# Minibinder design review: a gammaproteobacterial zinc-finger protein

The binder covered a surface with two parts: strands displaying proline, phenylalanine and histidine side chains, and a neighbouring helical stretch carrying acidic residues, a tryptophan and a lysine. This surface belonged to a transcription factor zinc-finger domain-containing protein from Gammaproteobacteria. All structures and binding outcomes here were computed, and none came from measurement.

Target sequence: MNCTSCNTGVLEPQFIDGMFPAHICNGCEGNWILVEDYVAWKEKNPAYPISEDATCEITDTEKALLCPQTGTIMRKLRISSSISHRLDYSVAVGGIWLDKGEWDLIKNGGLANSLNAVVTSQWQKNIRTNNSTENFVALYSEKFGDETYSKLKEIRNWLAEQPNKHELQAYLSAEDPYSAER

Starting 65-residue minibinder: MTIEELGKLNEKEQRKQLLKIIKKMYIKQGIMTEEEFENNPDYVDRKLDFFYEYFKMEYKKLLAQ

Modelled complex:
């Protein structure tokens, strides 16, 4: 198989971590992994060792990649809410493409046992929810300042638990809640 | 059986011997049970193709020494 990422290397049969079968490009060192092989290995090795050698140069290819086996366009999926790198997933064959160093990122992130979960719709929905929350927090923290935002967050959480939330909000919003005198 | 011995067989025999090796290894390592191996012929065929590709690569390296 020709490499889908660099287009100059050849995907050679290898064993990732000396364990599960995969293909690795002899040029760019990207990895082609079938989920079926990863799952078979995972059931034998329920706790993967964490790689601590993680200062490798790591690439993340932004262009659309084709499945090495079918030539169909693969889906780019985020690995987690805390890892901005994306993997490419072939629905057609259940295959995953990782750029050089991204398997080490996954292991260092504590996700070595989660690779088959990462490609699910539920995992991707959870990432989108967390990413939207992080963006929203950053927006309001910058707009109001960290201290003010923290206080507003506490007030908001407290209000959410009150049975008369809407009346309390109305009171807080009034310029003068006793304004019969103004 | 060694890479060299396997390399001297024809393709049909190479695949037959590899299938035996893969089955023994996958069962011994707990990757598959014997029942799973027998009940999943398409998966087994894909693994045979992978290990045949791996074997051909390794045999070519051996011949280059």

The binder's fourth helix supplied most of the starting interface. Its Phe50, Phe51, Glu53, Tyr54 and Met57 lay against the target's strands, while its Tyr43, Arg46 and Lys47 met the target's acidic Glu36 and Asp37. Binder Ile31, in a loop, rested on target Ala40.

## 1. F50Y/Y54N/M57N

The F50Y/Y54N/M57N mutant looked like a step backward from the starting design in the predictions. Binder Phe50 had nestled among target Pro13, Phe15, Pro21, Ala22 and His23, whereas Tyr50 lay against target Glu12 and Gln14 in a different pose. Binder Asn54 traded tyrosine's packing on target Pro13 and Phe15 for hydrogen bonds to Gln14 and the Phe15 backbone, and binder Asn57 made no steady contact. The new polar bonds apparently did not repay the lost nonpolar packing.

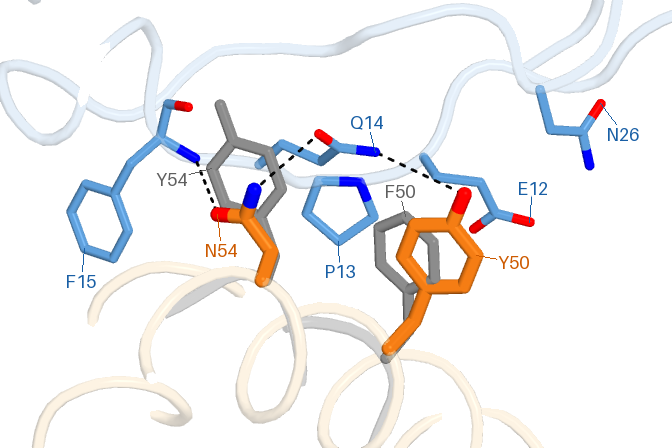
F50Y and Y54N, with the old binder laid onto the new pose, showing old side chains in gray, new ones in orange and target Glu12, Pro13, Gln14, Phe15 and Asn26 in blue. In every panel, a dashed line is a polar contact in that particular model; the description keeps to bonds found in a majority of the models.

## 2. Q29E/F51Y

Predicted affinity for the Q29E/F51Y variant went up, making it the current lead. In the binder's second helix, Gln29 had only grazed target Lys44, but Glu29 formed a salt bridge with it. Binder Tyr51 lay on target Phe15, as phenylalanine had. The charge pair offered a plausible explanation, although neither mutation was tested alone.

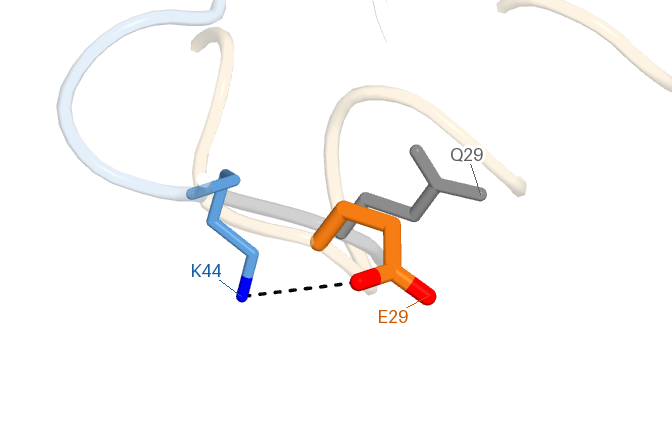
Q29E beside target Lys44.

## 3. E29Q/Y51F/E58Q

Modelling of E29Q/Y51F/E58Q indicated impaired binding relative to the current lead. This candidate undid both earlier mutations, removing the salt bridge to target Lys44 while keeping a ring on target Phe15. Binder position 58 made no steady contact in either form, so the reversions were the likelier cause.

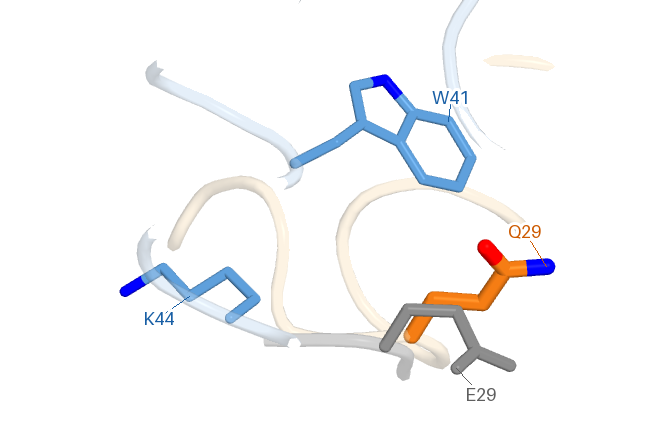
E29Q near target Trp41 and Lys44.

## 4. Y26L/E53D

With Y26L/E53D, the candidate was predicted to be a far poorer binder than the current lead. Binder Tyr26, in the second helix, had leaned on target Trp41, and leucine lost that contact. Binder Asp53, a carbon shorter than glutamate, gave up the hydrogen bond to target His23 and scarcely reached Pro13. The pose shifted, suggesting that one or both original side chains helped seat the binder.

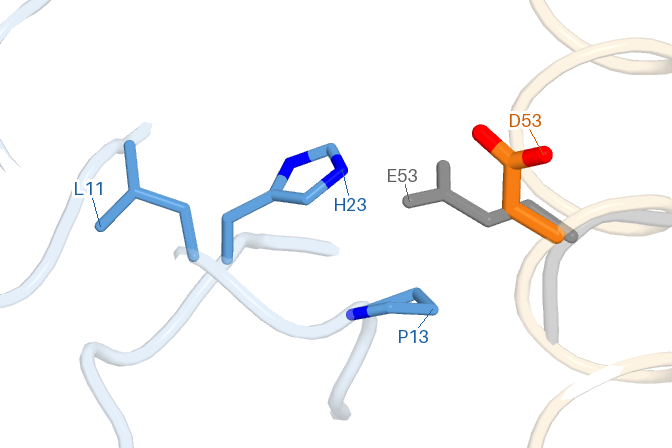
E53D with target Leu11, Pro13 and His23.

## 5. I31V/K47N/Y54A

I31V/K47N/Y54A made predicted binding far worse, and the binder could not be placed reliably. In the current lead, Ile31 had covered target Ala40 and Trp41, Lys47 had formed salt bridges with target Glu36 and Asp37, and Tyr54 had covered target Pro13 and Phe15. Shortening all three probably cost both packing and charge pairing.

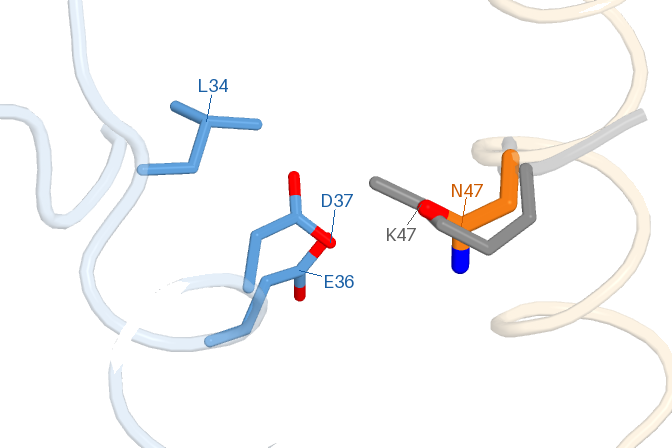
K47N near target Leu34, Glu36 and Asp37, with the variant laid onto the earlier design's pose.

## 6. Y26M/Y51I/M57W

As modelled, the Y26M/Y51I/M57W mutant looked like a setback. Binder Trp57 kept methionine's contacts with target Glu12 and Pro13 and added Val10, while binder Tyr54 gained target Gln14. Binder Ile51 still met target Phe15, but Met26 lost hold of target Trp41. Removing the rings at binder positions 26 and 51 may have outweighed the added contacts.

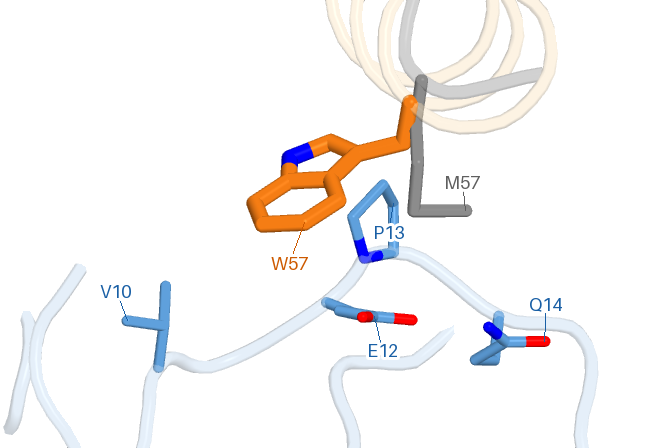
M57W with target Val10, Glu12, Pro13 and Gln14.

## 7. E29Q/Y43R

Predicted affinity for E29Q/Y43R fell far below that of the current lead. Binder Arg43 formed a salt bridge with target Glu36, replacing tyrosine's packing there and its hydrogen bond to Asp37. Binder Gln29 made a backbone hydrogen bond to target Lys44 in place of the salt bridge, and binder Lys47 stopped packing against target Asp37. Another positive charge at the acidic patch seemingly could not offset these losses.

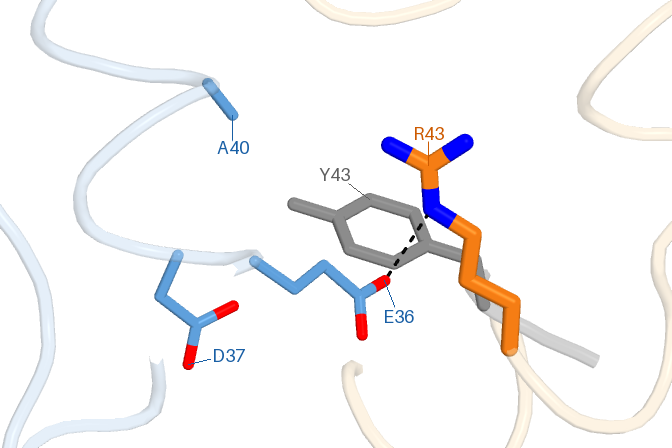
Y43R beside target Glu36, Asp37 and Ala40.

## 8. I31L/Y54E/M57K

The computed result for I31L/Y54E/M57K was severely impaired binding, with no dependable pose. Binder Tyr54 and Met57 had together covered target Glu12, Pro13 and Phe15, and charged replacements probably suited this largely nonpolar patch poorly. Reshaping binder Ile31, which had rested on target Ala40 and Trp41, may also have contributed.

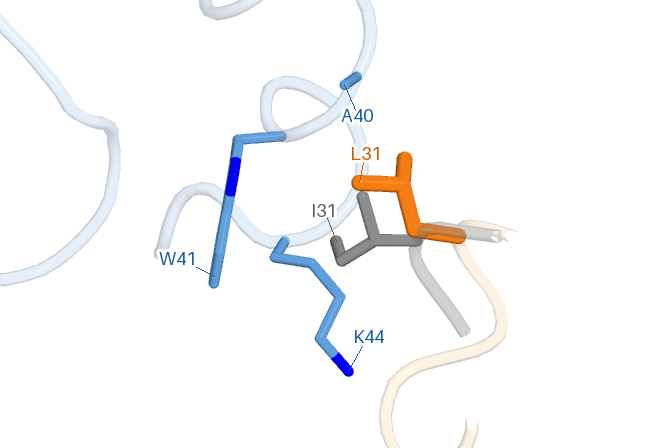
I31L near target Ala40, Trp41 and Lys44, with the variant laid onto the earlier design's pose.

## 9. E29D/I31L

E29D/I31L was expected to give a poorer binder than the current lead. Binder Asp29 kept the negative charge but made only a backbone hydrogen bond to target Lys44, perhaps being too short for the salt bridge. Binder Leu31 stayed on target Ala40 but exchanged Trp41 for Lys44, and binder Lys47 lost its packing against target Asp37.

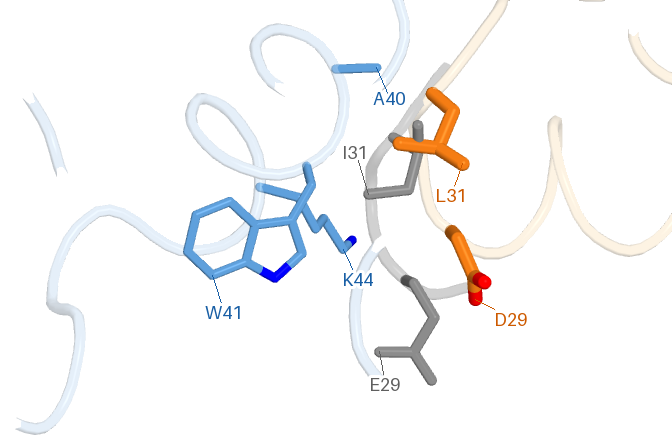
I31L and E29D with target Ala40, Trp41 and Lys44.

## 10. M25L/M32K/F50W

M25L/M32K/F50W made the design bind better in the predictions, and it became the current lead, retaining Q29E/F51Y. Binder Trp50 occupied phenylalanine's site, losing target His23 but adding Gln14 and a hydrogen bond to the Ala22 backbone. An indole can donate such a bond, whereas a phenyl ring cannot.

In the binder's second helix, Leu25 reached target Trp41, which methionine had not steadily done, and Glu29 settled against the same ring. Binder Lys32, in the loop, stayed out of contact, and Lys47 again lost its packing against target Asp37, so that contact seemed dispensable. Either remodelled patch could have supplied the gain.

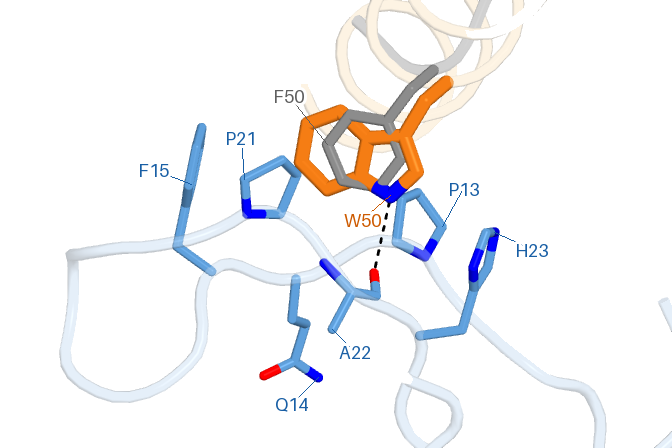
F50W among target Pro13, Gln14, Phe15, Pro21, Ala22 and His23.

## 11. I3L/K24E/D45G

Honestly, the I3L/K24E/D45G mutant looked like a wash in the predictions, and the current lead stayed. These positions, in the binder's first, second and fourth helices, had no steady target contact before or after, which probably explained their tolerance.

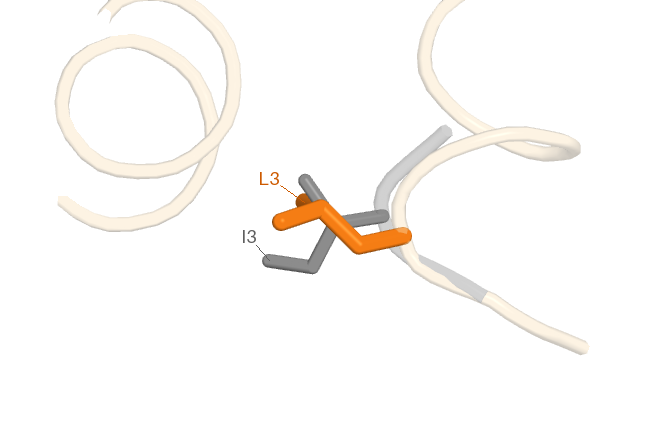
I3L, with no target residue close enough to be drawn.

## 12. L25I/E53D/M57A

Predicted affinity for L25I/E53D/M57A dropped sharply, and no reliable pose emerged. Binder Glu53 had hydrogen-bonded to target His23 and Met57 had covered target Glu12 and Pro13, so shorter side chains plausibly loosened that end of the helix. Isoleucine, which branches nearer the backbone, may also have disturbed the fit of binder position 25 against target Trp41.

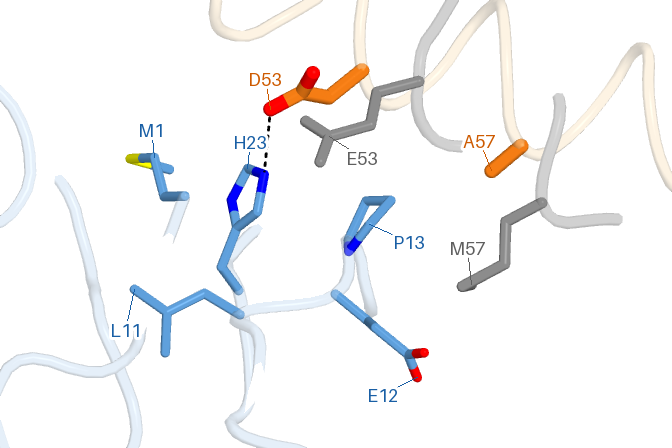
E53D and M57A with target Met1, Leu11, Glu12, Pro13 and His23.

## 13. N40D/M57L

Modelling of N40D/M57L indicated essentially unaltered binding, and neither mutation was kept. Binder Leu57 covered target Glu12 and Pro13 as methionine had, consistent with their similar size and nonpolar character. Binder loop position 40 remained off the interface.

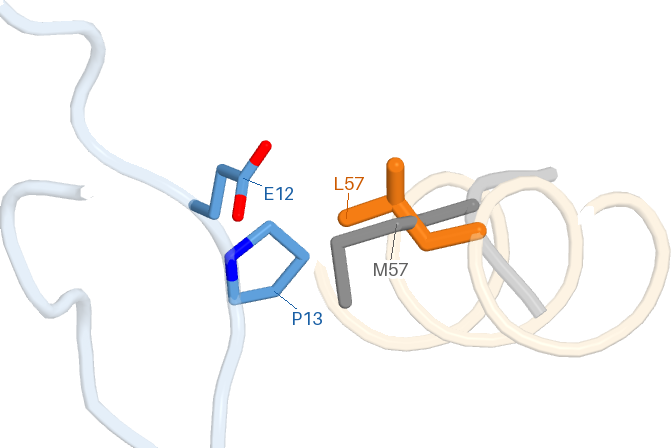
M57L against target Glu12 and Pro13.

## 14. L25E/E29S/W50F

With L25E/E29S/W50F, the candidate was predicted to be a much poorer binder than the current lead. Binder positions 25, 26 and 29 all lost contact with target Trp41, and Ser29 merely brushed target Lys44. Binder Phe50 regained target His23 but lacked the hydrogen bond to Ala22. Release of the second helix probably added to any cost of reverting position 50.

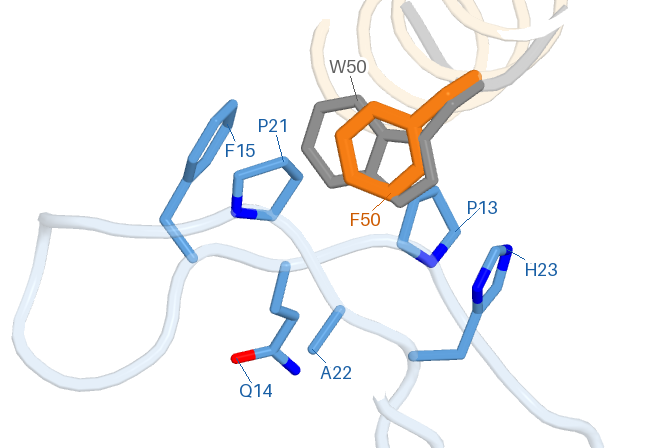
W50F among target Pro13, Gln14, Phe15, Pro21, Ala22 and His23.

## 15. K24E/I27V/M57L

K24E/I27V/M57L made little difference to predicted binding, leaving the current lead in place. Binder Leu57 again preserved the contacts with target Glu12 and Pro13, while positions 24 and 27 in the binder's second helix made no steady contact in either form.

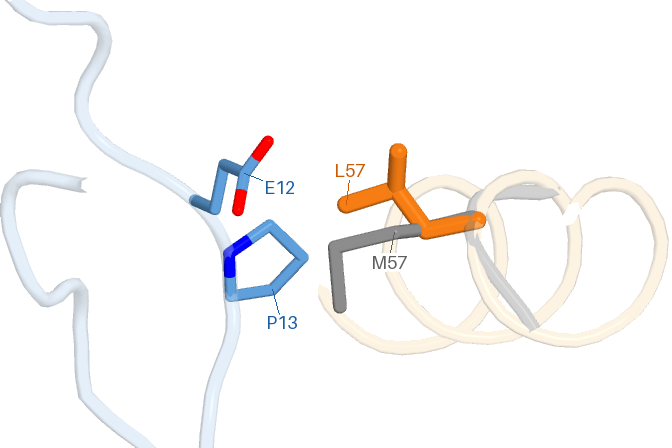
M57L beside target Glu12 and Pro13.

## 16. L25M/Y51Q

The L25M/Y51Q mutant looked like a large step backward in the predictions, with no trustworthy pose. Binder Leu25 had rested on target Trp41, and Tyr51 on target Phe15. Because earlier leads had docked with Met25, suspicion fell mainly on placing polar glutamine against the target's ring, although that mutation was not isolated.

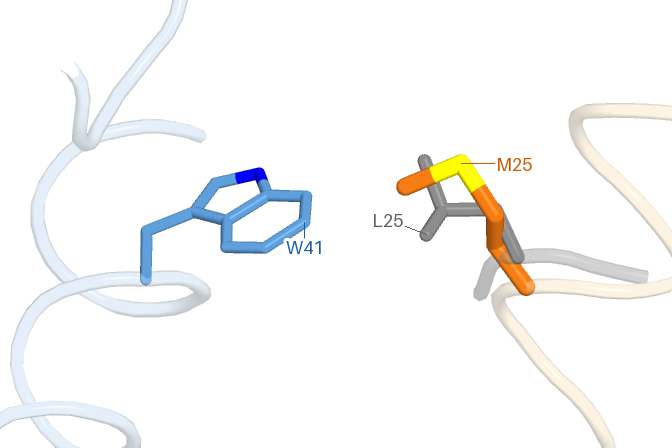
L25M near target Trp41, with the variant laid onto the earlier design's pose.

## The final design

Candidate 10 was the best overall. It carried M25L/Q29E/M32K/F50W/F51Y, had a confidently modelled interface and was predicted to bind far better than the starting design.

Final sequence: MTIEELGKLNEKEQRKQLLKIIKKLYIKEGIKTEEEFENNPDYVDRKLDWYYEYFKMEYKKLLAQ

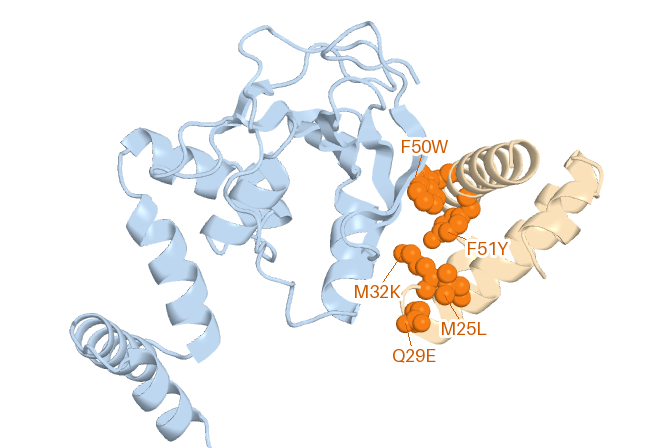
The whole final complex, with the target in pale blue, the binder in pale orange and side chains that differ from the start as orange spheres.

## What this target wanted

Over the strands, the predictions favored aromatic binder residues: Trp50 reaching the backbone of target Ala22, with Tyr51 and Tyr54 around target Phe15. They also favored the full length of binder Glu53 toward target His23, and either methionine or leucine at binder position 57.

On the helical side, they favored binder Leu25, Tyr26 and Ile31 around target Trp41, and binder Glu29 paired with target Lys44. Binder Tyr43, Arg46 and Lys47 complemented the target's Glu36 and Asp37 patch with a ring and positive charges.

Since mutations came in groups, these preferences remained inferences. Predicted binding suffered in candidates that put small or polar non-aromatic residues at binder positions 51, 54 or 57, shortened Glu53, shortened or neutralized Glu29, or gave up packing on target Trp41.